# Side-chain changes in a minibinder against a Bacteroidota protein

The target was a carboxypeptidase regulatory-like domain-containing protein from Bacteroidota.

Target sequence: MKNMKMTVLALGVMTAGLFAFKGLETGSIKGTVTPADGAVKAWALSATDTLKADIMNGAFEIVNVKPGDYRLIIEAKAPYKSTAKDGVSVKDAQPTDVGEIKLDQ

Starting binder sequence: SEEEEKNELRLAFAEVAALVEIGKKEKARKLFYEAIEIIRKKGYEDVLPKIYYQMSFVMDPKDLVTLFKIKDLDDIAKEVEKLFQ

The two are predicted to dock like this:
């Protein structure tokens, strides 16, 4: 973590070096849906990335999420409606728990 | 440069979403297809996340999950066309 600040300061010449850091300093987005069988995928969107995870028994964890702000989309299945959650902030190496997402019909 | 051109395309998709929000759908359509054509000609597939992200603010979530699964530019355009009707 301390070394990330030093490498970020050198970033203007370090495009290839940025490549080396991204895999180690990622977090995750996790949560649950209700009812547990009402949704099939969770999607995290940013300006540069589109990430996904399956929802298993109502639980999901989207891994390898770079720090930043995301929009979370829950892909529901009939009769439930897909839904969106804004403002999901991801920190380095920390799970971000969005809690329970209750699906509507 | 290539990176400057990609950044201009990213800004164009933000402008498309803004134009849809204010009801200027014909302008939004024109700008969208201009940007898509540049992506097609140049092979700038790493701009696609910006399309998904910006459209997510103006499309119904049901349509978004369809959009995220599409990689072909013509099929992306067909799905986004719903915004311009």
């Amino acid at each position: 973590m301390k070394n990330m600040k030093m490498t970020v300061l050198a970033l203007g010449v370090m495009t290839a070096g940025l490549f080396a850091f991204k895999g180690l300093e990622t977090g995750s987005i996790k949560g649950t849906v209700t009812p547990a069988d009402g949704a099939v995928k969770a999607w995290a969107l940013s300006a540069t990335d589109t990430l996904k995870a399956d929802i298993m028994n109502g639980a999901f964890e989207i891994v390898n999420v770079k720090p930043g702000d995301y929009r979370l989309i829950i892909e529901a299945k009939a009769p439930y409606k897909s839904t969106a959650k804004d403002g999901v902030s991801v920190k380095d190496a920390q799970p971000t728990d969005v809690g329970e997402i209750k699906l509507d019909q | 440069s290539e990176e400057e051109e990609k950044n201009e395309l990213r800004l164009a998709f933000a402008e498309v979403a803004a134009l849809v929000e204010i009801g200027k759908k014909e302008k939004a359509r024109k700008l969208f297809y201009e940007a898509i054509e540049i992506i097609r000609k140049k092979g700038y597939e790493d701009v696609l996340p910006k399309i998904y992200y910006q459209m997510s603010f103006v499309m119904d979530p049901k349509d978004l999950v369809t959009l995220f699964k599409i990689k072909d530019l013509d099929d992306i355009a067909k799905e986004v066309e719903k915004l311009f009707q």

All structures and effects on binding were computed, and none was tested by experiment.

## Glutamate in place of Tyr53

When glutamate was introduced in place of Tyr53, in the binder's third helix, the predicted complex was far weaker than with the starting design, which remained the running best. The tyrosine had rested against target Leu45, Ser46 and Ala47, where a strand gives way to a loop. The variant could not be placed reliably, perhaps because a charged carboxylate is a poor substitute for a ring on this largely nonpolar patch.

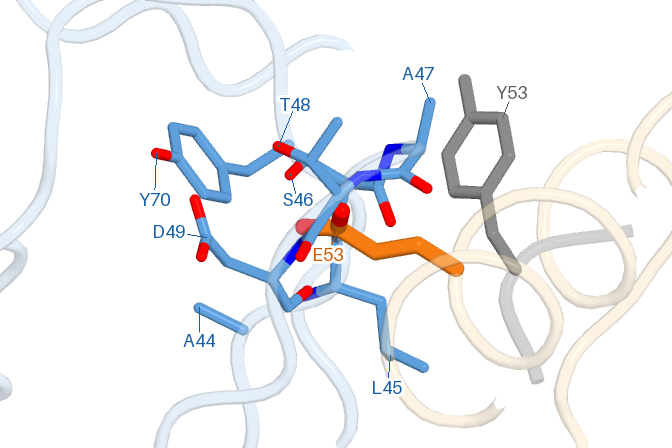
Glutamate (new side chain, orange) in place of Tyr53 (old side chain, gray), overlaid on the earlier pose, with target residues including Leu45, Ser46 and Ala47 in blue. In every panel, a dashed line is a polar contact in that particular model; the text goes by what most predictions agree on, which may be fewer bonds.

## Phenylalanine in place of Tyr53

Here phenylalanine in place of binder Tyr53 lowered predicted binding, and the change was dropped. The ring still lay against target Leu45, Ser46 and Ala47, so the contacts did not explain the loss. Since the two residues differ only by a hydroxyl, that group presumably contributed something, although no hydrogen bond from it to the target was seen.

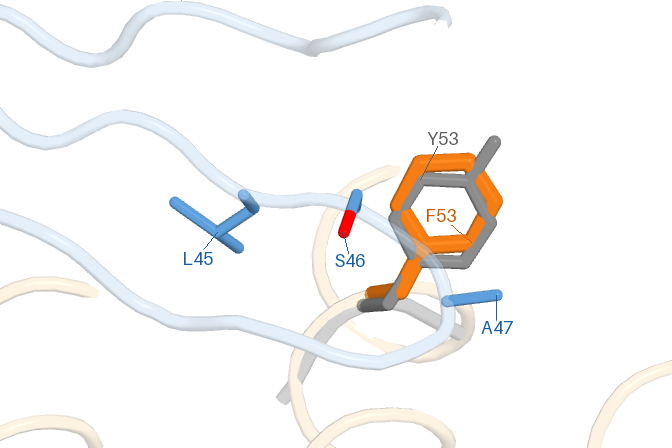
Phenylalanine in place of Tyr53, with target Leu45, Ser46 and Ala47.

## Tryptophan in place of Phe68

With tryptophan in place of Phe68, in the binder's fourth helix, binding was predicted to go down sharply. Phenylalanine had nestled against Trp43, Leu45 and Ile73, a hydrophobic cluster on the target's strands, whereas the variant had no dependable bound arrangement. The larger indole may have been the wrong shape for this surface, and Phe68 was kept.

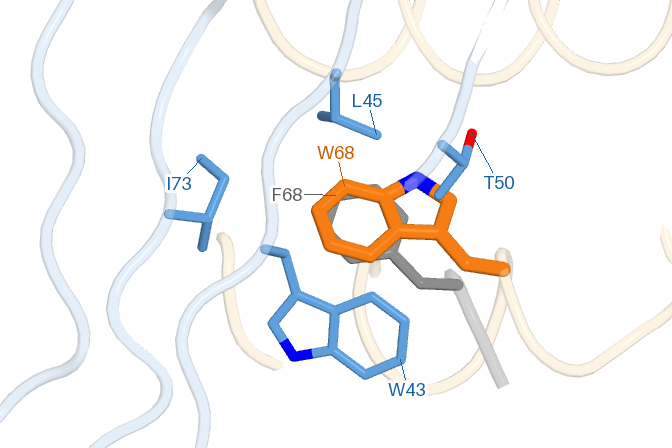
Tryptophan in place of Phe68, with target Trp43, Leu45, Thr50 and Ile73.

## Tyrosine in place of Phe68

Against the target, the variant with tyrosine in place of binder Phe68 was predicted to perform far worse than the running best, and it was set aside. No trustworthy pose emerged to compare with the original packing on target Trp43, Leu45 and Ile73. A hydroxyl is costly to remove from water, which could make it unwelcome among these hydrophobic side chains.

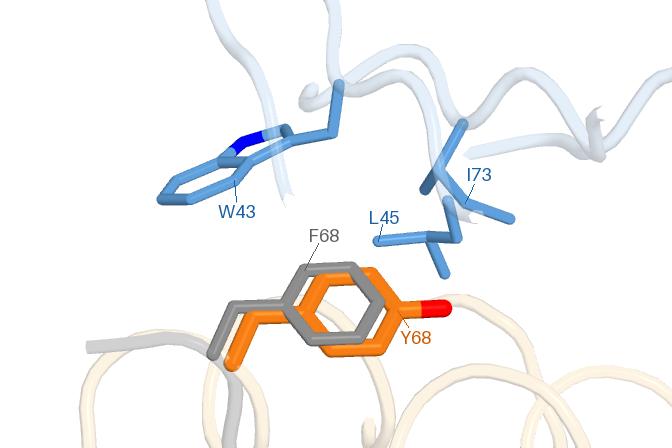
Tyrosine in place of Phe68, with target Trp43, Leu45 and Ile73.

## Isoleucine in place of Tyr53

Isoleucine in place of binder Tyr53 strongly disfavored complex formation in the models and was not retained. Where tyrosine had covered target Leu45, Ser46 and Ala47, the variant found no well-defined position. Hydrophobicity alone therefore seemed insufficient, plausibly because a branched aliphatic group lacks the flat face of a ring.

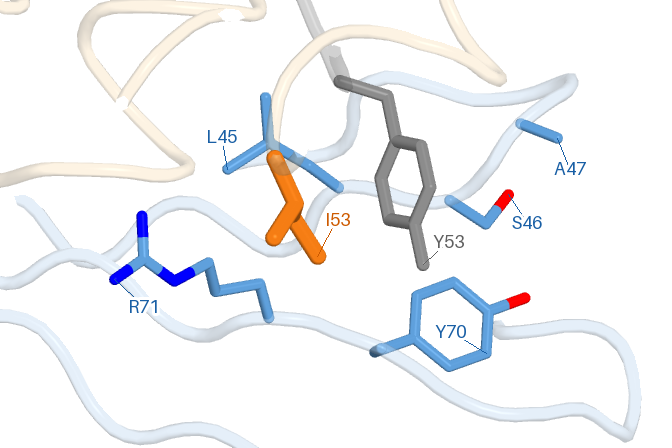
Isoleucine in place of Tyr53, overlaid on the earlier pose beside target Leu45, Ser46, Ala47, Tyr70 and Arg71.

## Valine in place of Tyr53

Following the introduction of valine in place of binder Tyr53, the target was expected to be bound far less well than by the running best. The placement of the binder became uncertain, and tyrosine stayed. Valine is smaller still than isoleucine and probably could not span the target segment from Leu45 to Ala47.

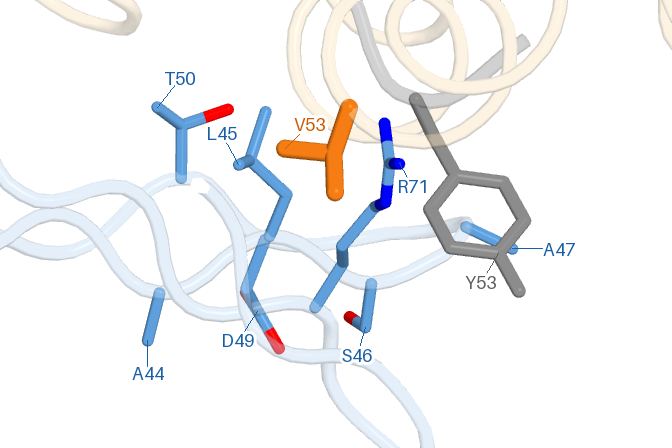
Valine in place of Tyr53, overlaid on the earlier pose near target Leu45, Ser46, Ala47 and Arg71.

## Tyrosine in place of Ser56

When tyrosine was put in place of Ser56, in the binder's third helix, the modeled complex was much weaker, so serine was retained. The serine's backbone had formed a hydrogen bond to target Arg71, but the variant gave no credible pose. Tyrosine offers the same backbone groups, which suggested that its bulk hindered a close approach.

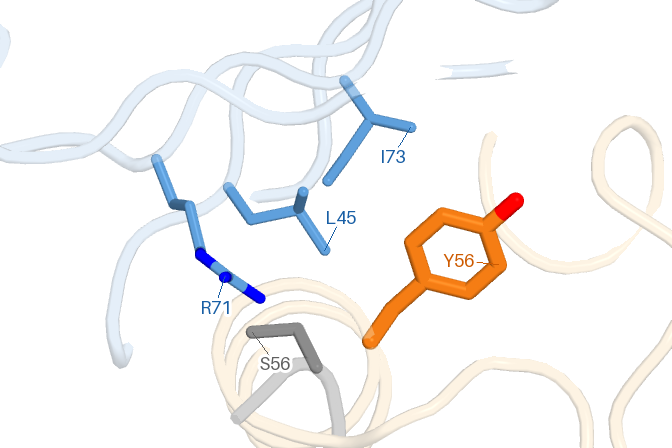
Tyrosine in place of Ser56, overlaid on the earlier pose with target Leu45, Arg71 and Ile73.

## Leucine in place of Lys62

Here leucine in place of Lys62, in the binder's fourth helix, reduced computed binding and was discarded. Both residues only grazed Ser82 in a target loop, leaving no difference in contacts to account for the result. A nonpolar side chain may simply have been ill suited to this polar edge of the interface.

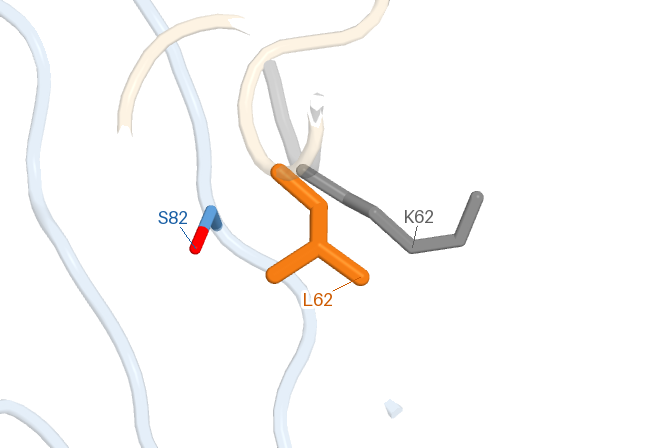
Leucine in place of Lys62, with target Ser82.

## Valine in place of Leu64

With valine in place of Leu64, also in the binder's fourth helix, binding was predicted to stay about flat. Leucine had brushed target Arg71 and Ile73, while valine lightly touched target Leu45. Trading marginal contacts between similar aliphatic residues apparently mattered little, and the running best kept Leu64.

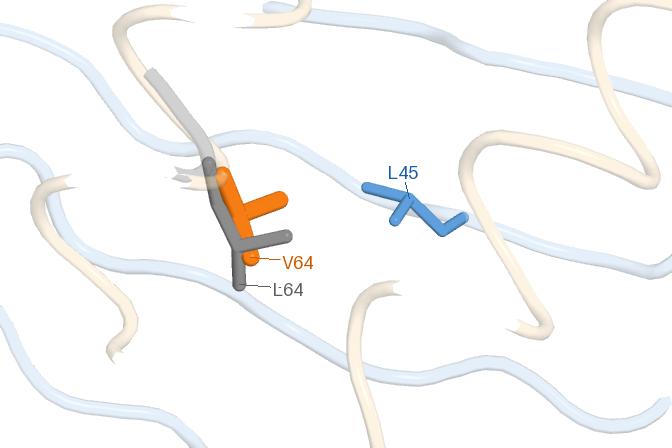
Valine in place of Leu64 near target Leu45, with the earlier binder overlaid on the new pose.

## Glutamine in place of Tyr53

The variant with glutamine in place of binder Tyr53 performed far worse than the running best in the predictions and was not pursued. The ring's packing on target Leu45, Ser46 and Ala47 gave way to an unresolved binding mode. Because neutral glutamine also fared badly, charge was unlikely to be the whole explanation for the glutamate result. Loss of the ring was the common feature.

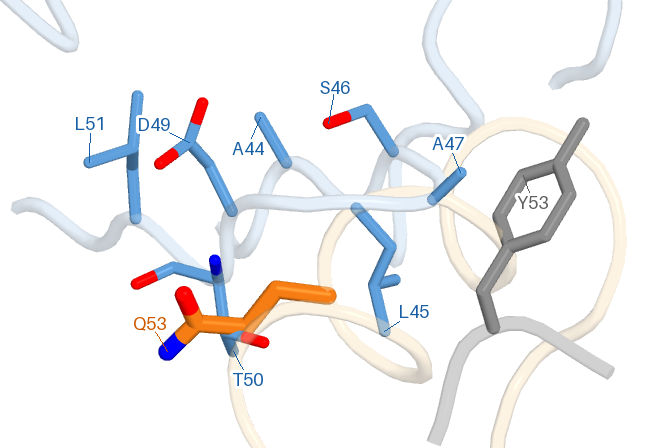
Glutamine in place of Tyr53, overlaid on the earlier pose near target Leu45, Ser46, Ala47 and Asp49.

## Leucine in place of Phe68

Leucine in place of binder Phe68 was predicted to disfavor complex formation heavily, and phenylalanine again stayed. The variant could not be positioned with any certainty. Although leucine is hydrophobic, it probably could not reproduce the fit of a flat phenyl ring against target Trp43, Leu45 and Ile73.

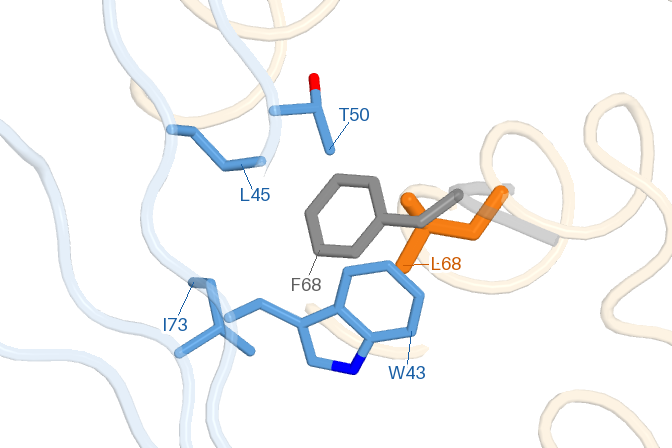
Leucine in place of Phe68, with target Trp43, Leu45, Thr50 and Ile73.

## Alanine in place of Lys50

Following the introduction of alanine in place of Lys50, in the binder's third helix, the target was expected to be bound far better, and this variant became the running best. Lysine had leaned on target Ala47. Alanine preserved that contact and added a hydrogen bond between its own backbone and that of Ala47, while binder Arg10 came to rest on target Thr48. The small methyl group likely let the helix draw close enough to the target loop for the main chains to meet.

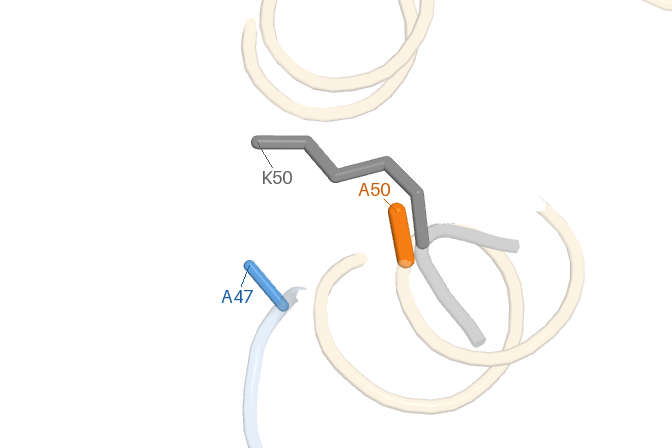
Alanine in place of Lys50, with target Ala47.

## Isoleucine in place of Arg10

When isoleucine was introduced in place of Arg10, in the first helix of the Ala50 binder, the predicted complex was weaker, and arginine was kept. The packing on target Thr48 was replaced by faint contacts with target Leu18 and Ala47. The binder also shifted, and its Ala50 no longer sat against target Ala47. The long arginine may thus have helped to hold the binder's orientation at this loop.

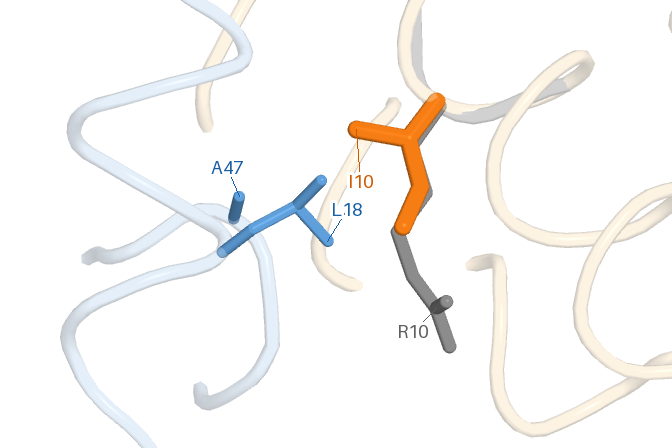
Isoleucine in place of Arg10 near target Leu18 and Ala47, with the earlier binder overlaid on the new pose.

## Asparagine in place of Glu4

Here asparagine in place of Glu4, in the binder's first helix, kept predicted binding roughly steady. Neither residue made a lasting contact with the target, consistent with the negative charge being dispensable at this position. The change was not carried forward.

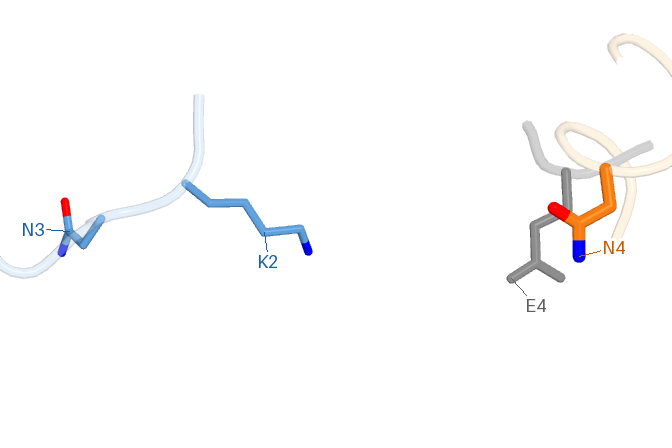
Asparagine in place of Glu4, with target Lys2 and Asn3.

## Aspartate in place of Lys62

With aspartate in place of binder Lys62, binding was predicted to go up, and the change joined Ala50 in the running best. Lysine had scarcely met target Ser82, whereas aspartate settled against it and formed hydrogen bonds to both its backbone and its side chain. A short carboxylate can accept such bonds, unlike lysine or leucine, which probably explained its advantage. Elsewhere, binder Leu64 took over from Phe68 in packing against target Ile73, and binder Lys69 lost its packing with target Trp43.

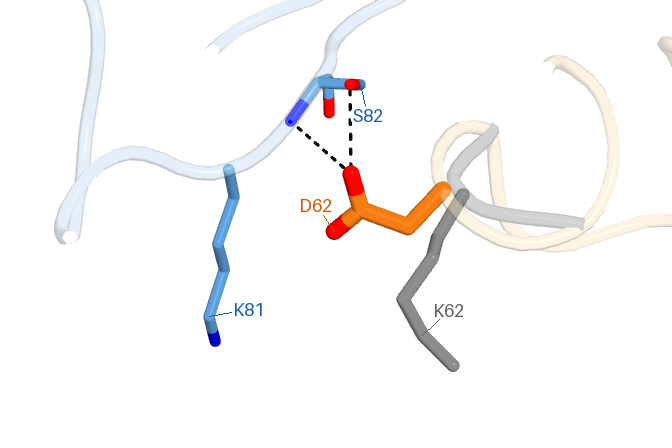
Aspartate in place of Lys62, with target Lys81 and Ser82.

## Tyrosine in place of Phe68, alongside Ala50 and Asp62

Against the target, the variant with tyrosine in place of binder Phe68 was computed to perform far worse than the updated running best, and it was rejected. Phenylalanine had contacted target Trp43 and Leu45. Tyrosine kept both, reached target Ile73 and formed a hydrogen bond to Trp43, which binder Lys69 also touched again. These gains did not explain the outcome. A penalty for burying the hydroxyl would fit both tyrosine variants at this position, since a new hydrogen bond need not repay those lost with water.

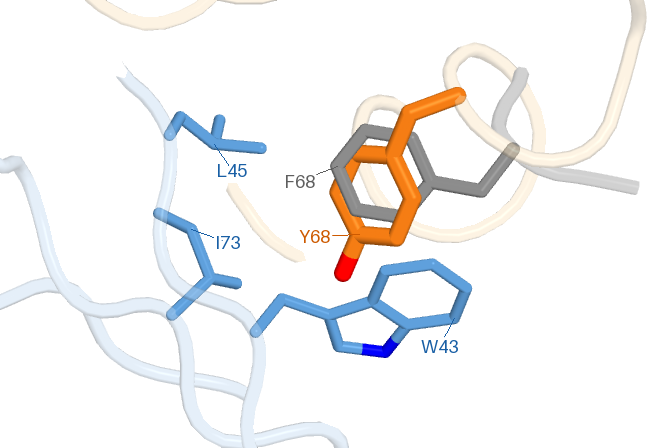
Tyrosine in place of Phe68, beside target Trp43, Leu45 and Ile73.

## Tyrosine in place of Ala50

Tyrosine in place of binder Ala50 was predicted to disfavor complex formation and was not adopted. It lay against target Thr48, giving up alanine's packing and main-chain hydrogen bond with target Ala47. Binder Phe68 regained target Ile73, but binder Tyr53 lost a contact with target Arg71 that was present in the running best. The large ring may have held the helix away from the loop.

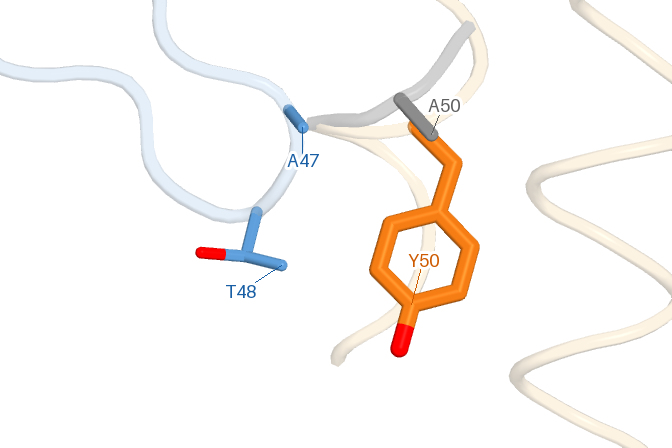
Tyrosine in place of Ala50, with target Ala47 and Thr48.

## Isoleucine in place of Ala50

Following the introduction of isoleucine in place of binder Ala50, the target was expected to be bound less well than by the running best, so alanine stayed. Isoleucine only skimmed target Ala47, without the backbone hydrogen bond. Although binder Phe68 recovered target Ile73, binder Arg10, Tyr53 and Leu64 lost their packing against target Thr48, Arg71 and Ile73, respectively. With lysine, tyrosine and isoleucine all behind alanine, size seemed to be the deciding property.

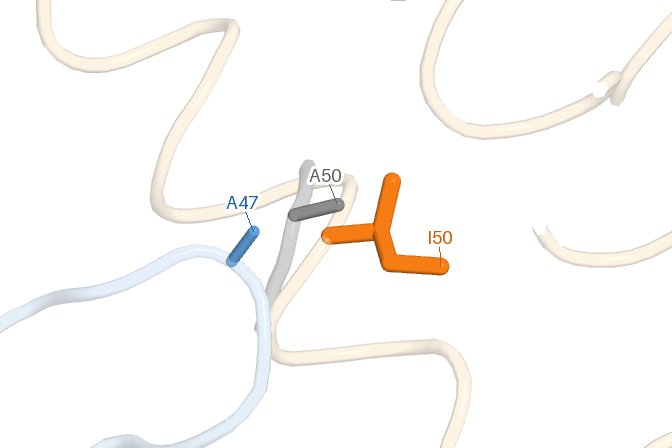
Isoleucine in place of Ala50, with target Ala47.

## The preferred design and what the target wants

The best design overall carried alanine in place of Lys50 and aspartate in place of Lys62. It was predicted to bind far better than the starting design, through a confidently modeled interface.

Final binder sequence: SEEEEKNELRLAFAEVAALVEIGKKEKARKLFYEAIEIIRKKGYEDVLPAIYYQMSFVMDPDDLVTLFKIKDLDDIAKEVEKLFQ

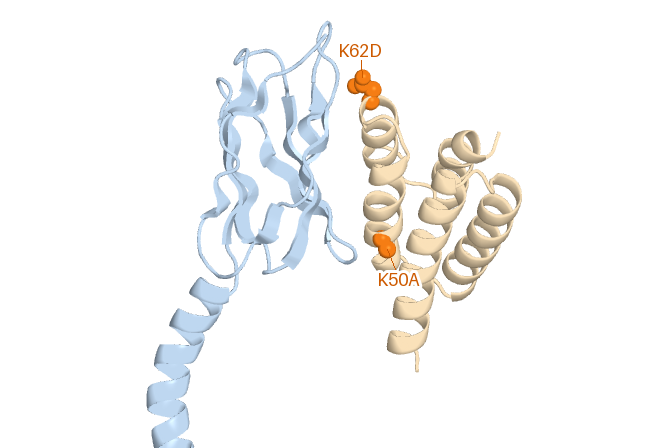
The whole final complex, with the target pale blue, the binder pale orange and the changed side chains, Ala50 and Asp62, as orange spheres.

The predictions favored an interface carried by the binder's third and fourth helices, supported by Arg10 reaching from the first helix to target Thr48. They preferred tyrosine at binder position 53, against target Leu45 to Ala47 and Arg71, and phenylalanine at position 68, against target Trp43 and Leu45. Small residues were favored where the binder's backbone bonded to the target, with alanine at position 50 beside target Ala47 and serine at position 56 beside target Arg71. At position 62 they favored a short hydrogen-bond acceptor facing target Ser82. Binder Pro49, Tyr52, Phe57, Pro61 and Val65 supplied further packing, and Lys69 formed a salt bridge with target Glu75, but these positions were not varied.

The models tolerated the changes made at binder positions 4 and 64. They argued against nonaromatic residues at position 53, against a larger, hydroxylated or aliphatic substitute at position 68, against bulk at positions 50 and 56, and against aliphatic replacements at positions 10 and 62.